User: What surface of the target does this minibinder cover? The target is a DUF4926 domain-containing protein from an unclassified Okeania.

Target sequence: MMSFQVNDYVMLIEYQWIGKICRIIKHSNQKGTRFEYVLSSIYDNKPFVYSREEELMPVSDDSL

Starting binder: DARALFRALGAAADRLARERPDSPARIRRLIRRARRFAQQRLKMYDAVVRRALRAEEEDDDEDEVESKSQIVAAGYDESMEDGRRLLREIRALL

Expert: It covers an aromatic patch formed by the target's Y15, W17, Y43, F48 and Y50, along with charged residues such as E14, D44, R52 and E55. All structures and binding effects described here are computed predictions, not laboratory measurements. Each variant is made from, and compared with, the parent, meaning the best design so far.

User: What does R36->E do?

Expert: Binder R36, in helix 2, rests against target Y43. The variant is about level with the parent by the score and is not kept. Glutamate finds no lasting partner, which suggests that the arginine contact contributes little in this pose.

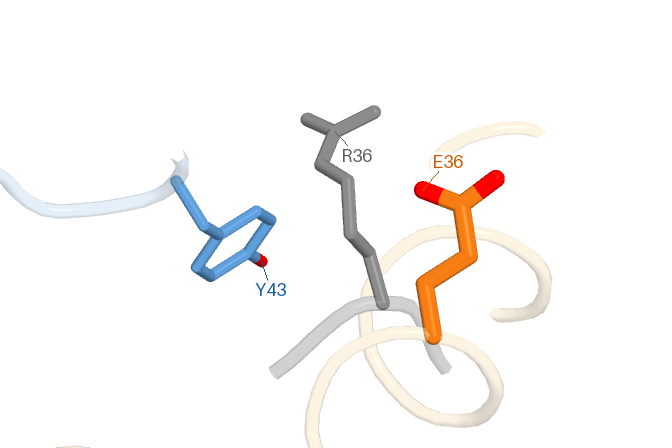
R36->E beside target Y43, with the old side chain gray, the new one orange and target residues blue. Only one of the repeated predictions is pictured each time, with dashes for its possible hydrogen bonds; a bond that most other predictions lack is treated as absent in the text.

User: And A47->R?

Expert: Binder A47, in helix 3, lies against target Y15. By the score this variant is far inferior. It has no reliably predicted pose, but a long, charged side chain probably cannot fit where a methyl group meets the aromatic patch.

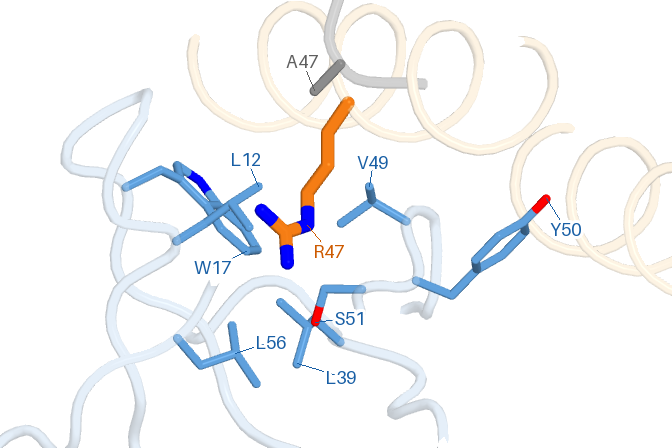
A47->R laid onto the parent's pose, near target L12, W17, V49 and Y50.

User: What about F37->W with R51->E?

Expert: Binder F37, in helix 2, grazes target D44. Binder R51, in helix 3, packs against target Y50, hydrogen-bonds to its backbone and forms a salt bridge with target E55. The pair is far inferior by the score, and its placement is uncertain. Glutamate may be repelled by target E55, though the added tryptophan could also be responsible.

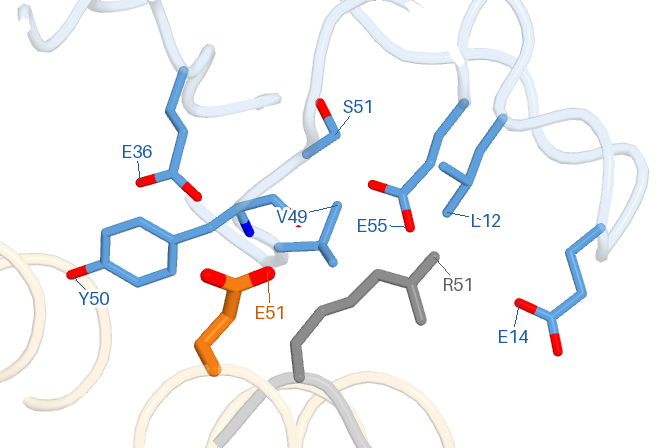
R51->E near target E14, Y50 and E55.

User: How does R51->W fare alone?

Expert: It replaces the same arginine that links to target Y50 and E55. The result is inferior by the score, with no dependable pose. Tryptophan offers packing surface but no positive charge, so bulk alone seems unable to replace arginine's polar contacts.

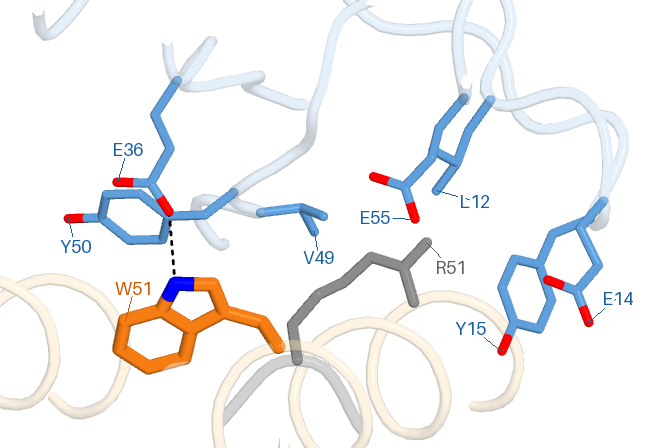
R51->W near target E14, Y15, Y50 and E55.

User: And D46->E with R51->K?

Expert: Both helix 3 substitutions preserve charge. Binder D46 hydrogen-bonds to target Y15, while R51 engages target Y50 and E55. This variant is inferior by the score and cannot be placed reliably. Side-chain geometry may matter as well as charge, since lysine lacks arginine's branched hydrogen-bonding group and glutamate is longer than aspartate, but neither effect is isolated.

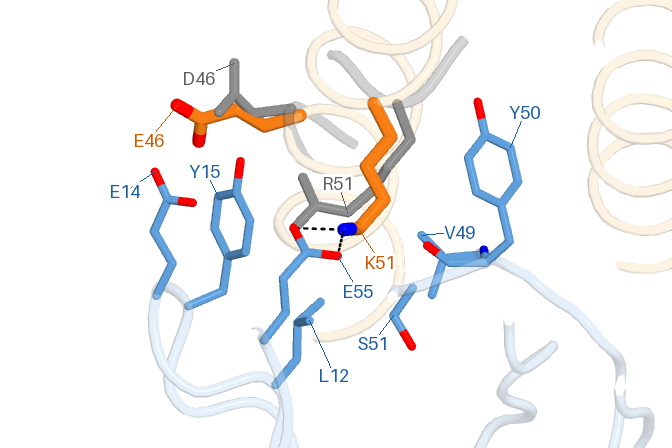
D46->E and R51->K near target Y15, Y50 and E55.

User: What happens with M44->P?

Expert: Binder M44, in the loop before helix 3, contacts target Y15, W17 and F48. The variant is superior by the score and becomes the parent. Proline retains the W17 and F48 contacts. Hydrogen bonds involving backbone appear from binder Q40, K43 and A47 to target W17, Q16 and Y15 respectively, while binder D46 loses its bond to Y15. Proline's ring restricts the backbone, plausibly holding the loop in a shape that suits this surface.

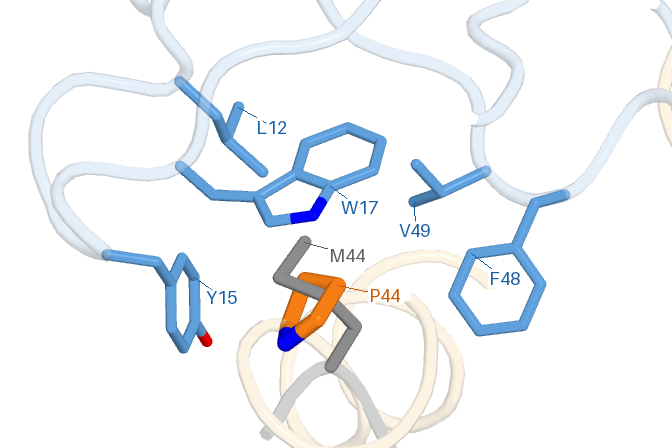
M44->P near target Y15, W17 and F48.

User: What about G75->N?

Expert: Binder G75, in helix 4, only brushes target K46 and P47. Asparagine there is far inferior by the score. No trustworthy pose emerges; the helix may pass too close to the target to leave room for this side chain.

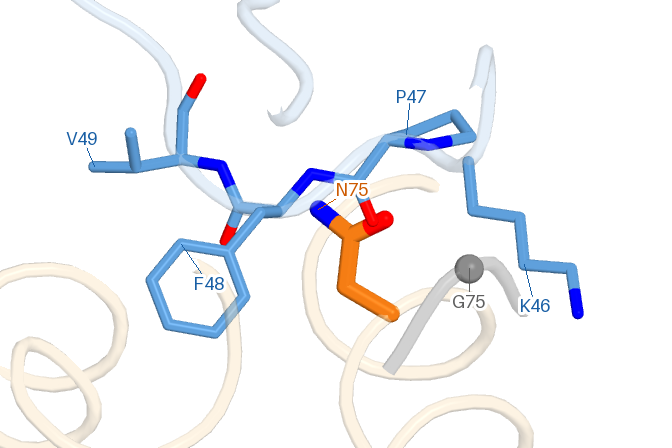
G75->N laid onto the parent's pose, near target K46, P47 and F48.

User: And Q40->N with K43->P?

Expert: In the binder's loop, Q40 hydrogen-bonds to target W17 and S41 and contacts Y43, while K43 bonds to the backbone of target Q16 and leans on W17. Together the substitutions are far superior by the score, and both carry forward.

The pose shifts. Binder N40 bonds to the backbone of target I18, P43 sits against target Y15 and W17, L42 meets target W17, and R36 reaches target L64. Binder R41 loses target D44 and F48, and P44 leaves target W17. A second proline may stiffen the loop while presenting a nonpolar ring to the aromatics, but the credit belongs to the pair.

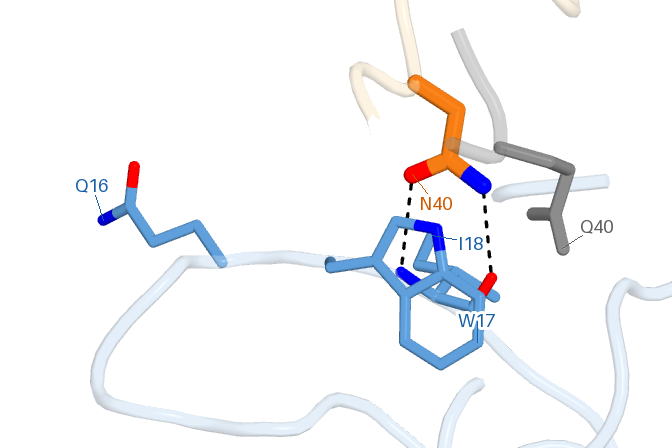
Q40->N near target Q16, W17 and I18, with the old binder laid onto the new pose.

User: What does R7->D do?

Expert: Binder R7, in helix 1, has no consistent contact with the target. By the score the variant is superior, making it the new parent. Aspartate has no steady contact either. Elsewhere, binder E56 gains target H27, while binder I71 and V72 lose target P47 and Y50 respectively. These contacts do not explain the improvement.

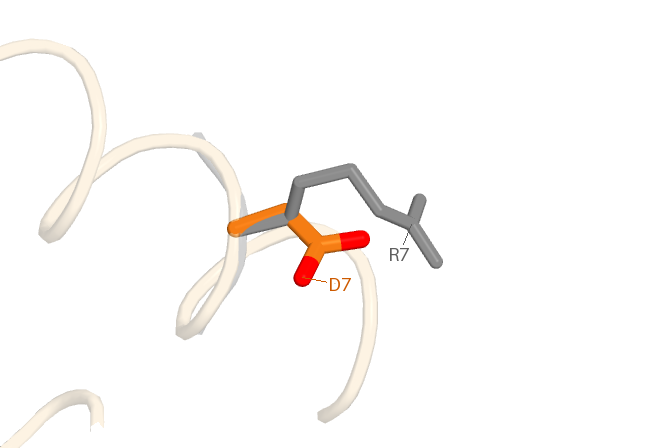
R7->D, with no target residue close enough to be drawn.

User: How about N40->G with G75->L?

Expert: Binder N40 bonds to target I18, and G75 now skims target K46 and F48. The combination is far inferior by the score and lacks a reliable pose. Glycine may loosen the loop, and leucine may crowd the target, as suspected for asparagine at that position. Either could account for the loss.

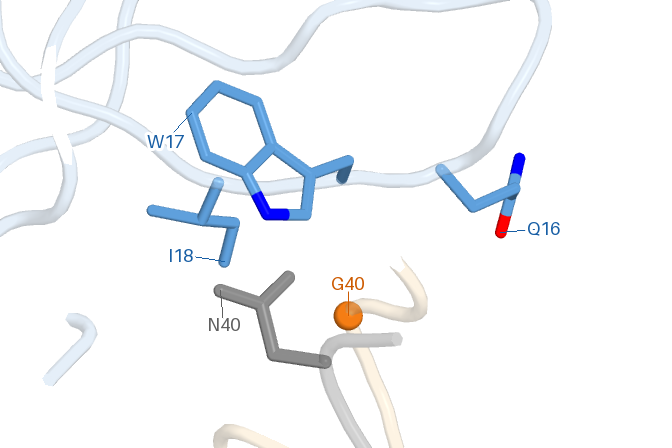
N40->G near target Q16, W17 and I18.

User: And P44->W with D82->R?

Expert: Binder P44 now rests on target Y15. Binder D82, in helix 4, contacts target Y43 and the similarly charged D44. This variant proves far inferior by the score. The pose moves: tryptophan packs against target F48 and bonds to its backbone, arginine finds no stable partner, and binder R33 loses target Y43. Losing proline's restraint may outweigh the new contacts, although the two substitutions cannot be separated.

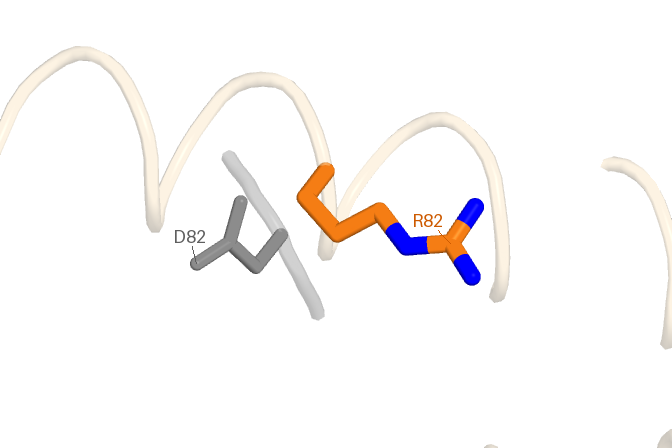
D82->R, with the old binder laid onto the new pose and no target residue close enough to be drawn.

User: What about E56->D?

Expert: Binder E56, in the loop after helix 3, forms salt bridges with target R34 and R52 and touches H27 and E36. The score is essentially unchanged, so the parent stays. Aspartate keeps both salt bridges, suggesting that charge matters more than length here.

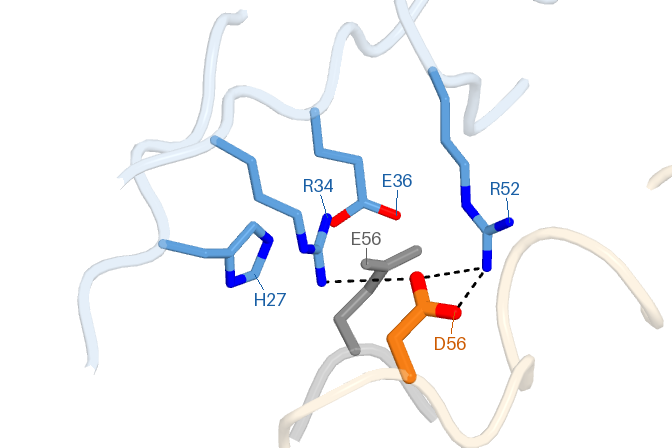
E56->D among target H27, R34, E36 and R52.

User: And S79->G?

Expert: Binder S79, in helix 4, lightly touches target S41, D44 and F48. The variant is comparable by the score and is not adopted. Glycine makes no steady contact, and other contacts are both gained and lost, so the serine hydroxyl appears dispensable.

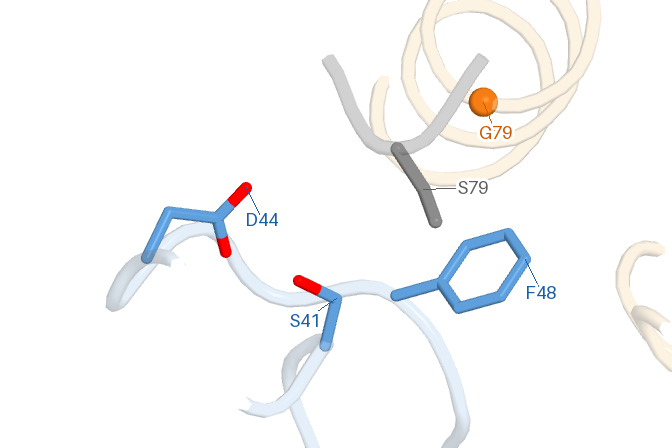
S79->G near target S41, D44 and F48.

User: What do R33->V and E57->Q do together?

Expert: Binder R33, in helix 2, packs against target Y43 and shares a backbone hydrogen bond with it. Binder E57, in a loop, grazes target H27 and R34. By the score the pair is inferior. Valine scarcely reaches Y43, and glutamine has no lasting contact. Reduced packing on that tyrosine is a plausible cause, but the lost negative charge may contribute.

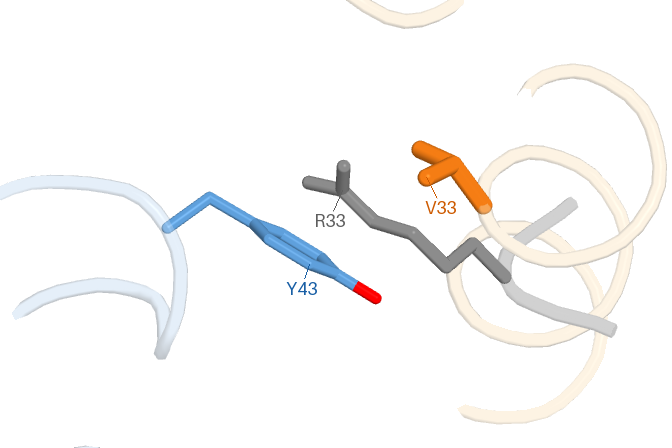
R33->V beside target Y43.

User: How does P43->H fare?

Expert: Binder P43 lies against target Y15 and W17. Histidine is far inferior by the score, leaving the pose uncertain. A larger, more polar ring without proline's backbone restraint probably disturbs both the loop's shape and its fit.

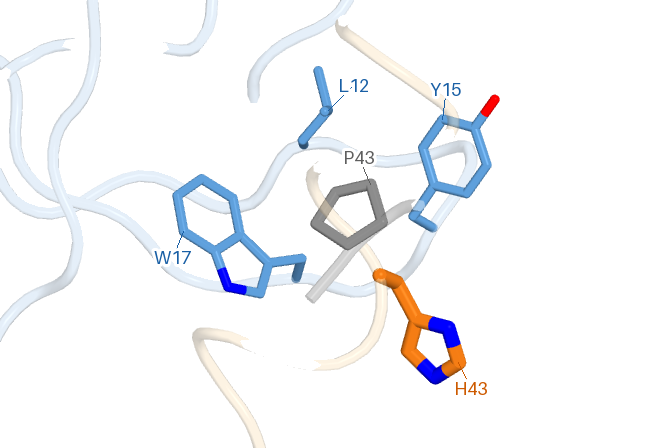
P43->H laid onto the parent's pose, near target L12, Y15 and W17.

User: And V48->A?

Expert: Binder V48, in helix 3, nestles against target F48 and V49. This substitution is far inferior by the score. Alanine only just reaches F48, and new contacts from binder K68, I71 and V72 do not compensate. Valine's branches likely fill hydrophobic space that alanine leaves empty.

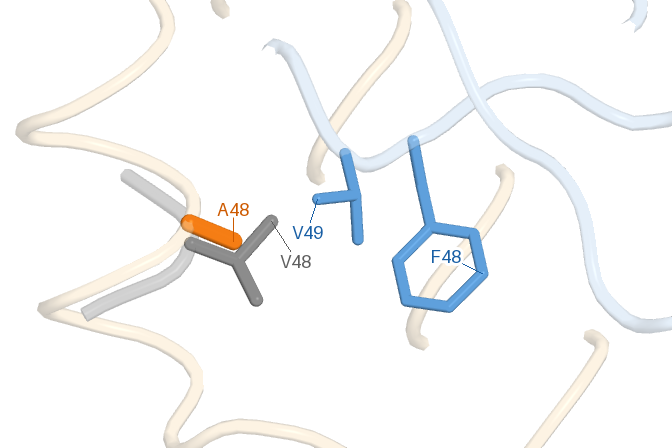
V48->A beside target F48 and V49.

User: What about S79->T?

Expert: This adds a methyl group to the serine that skirts target S41, D44 and F48. The variant is inferior by the score. Threonine makes the same faint contacts, while binder F37 and V48 lose packing on target Y43 and V49 respectively, amid other changes. Since glycine is tolerated, extra bulk or branching may be the problem.

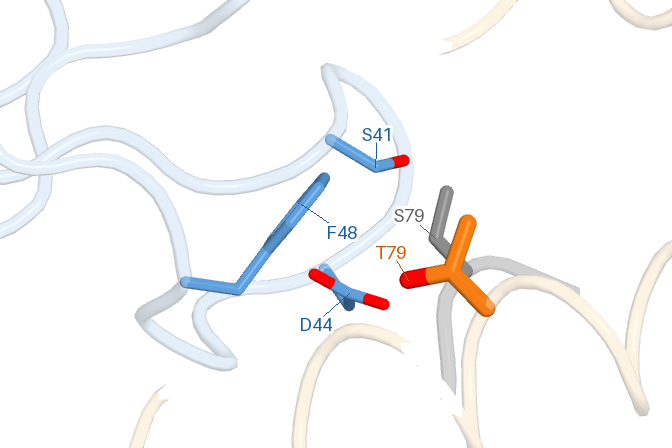
S79->T near target S41, D44 and F48.

User: And A52->S with E78->K?

Expert: Binder A52, in helix 3, touches target Y50, and E78, in helix 4, lies against target D44 and K46. The variant roughly ties with the parent by the score and is not kept. Serine retains the Y50 contact, and lysine forms a salt bridge with D44. It also remains beside the positive K46, which may offset the benefit, though an effect of serine cannot be excluded.

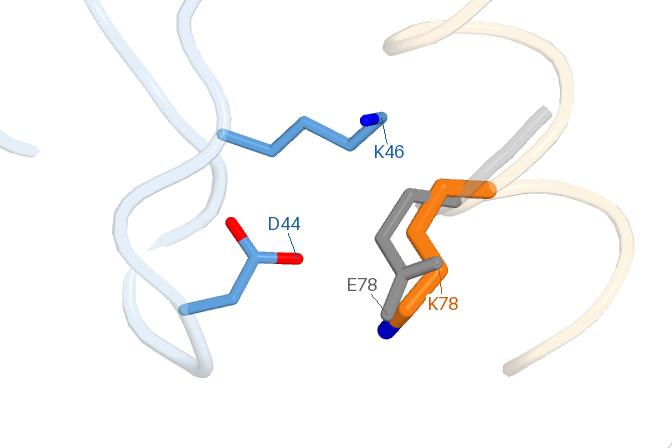
E78->K beside target D44 and K46.

User: What happens with E56->S and Y76->L?

Expert: Binder E56 pairs with target R34 and R52, while Y76, in helix 4, rests on target F48. The result is far inferior by the score, with no dependable placement. Serine cannot form salt bridges and leucine lacks an aromatic ring; either loss, or both, could be responsible.

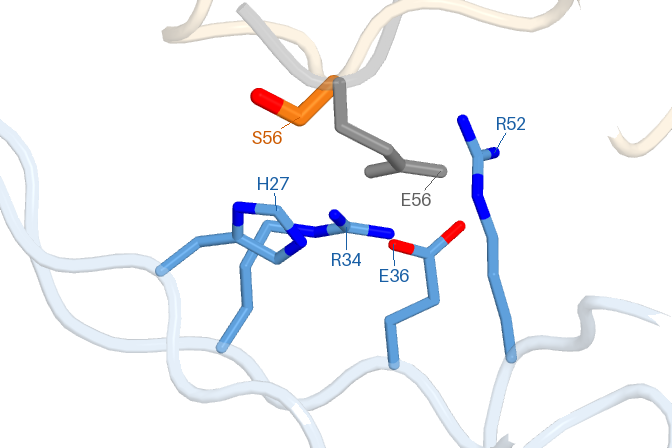
E56->S among target H27, R34, E36 and R52.

User: Which design is best overall, and what does this target want from a binder?

Expert: The best carries M44->P, Q40->N, K43->P and R7->D, and is far superior to the start by the score, with a confidently predicted interface.

Final binder: DARALFDALGAAADRLARERPDSPARIRRLIRRARRFAQNRLPPYDAVVRRALRAEEEDDDEDEVESKSQIVAAGYDESMEDGRRLLREIRALL

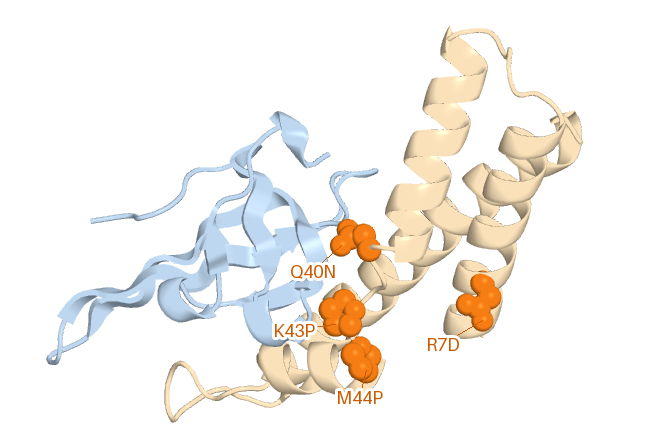
The whole final complex, with the target pale blue, the binder pale orange and side chains that differ from the start as orange spheres.

The predictions favor a compact, restrained loop over target Y15 and W17, with prolines at binder positions 43 and 44. Asparagine at 40 reaches the backbone of target I18, although its contribution is never isolated. Along binder helix 3, they favor a small residue at 47, a branched hydrophobic one at 48 against target F48 and V49, and arginine at 51 to engage target E14, E55 and the Y50 backbone.

With less certainty, because the losses come from paired substitutions, they favor an acidic side chain at binder 56 for target R34 and R52, an aromatic one at 76 for target F48, and arginine at 33 for target Y43. Aspartate at binder 7 is favored for reasons the contacts leave unclear.

The predictions argue against enlarging binder positions 47, 75 or 79, shrinking 48, or replacing R51 or the loop prolines.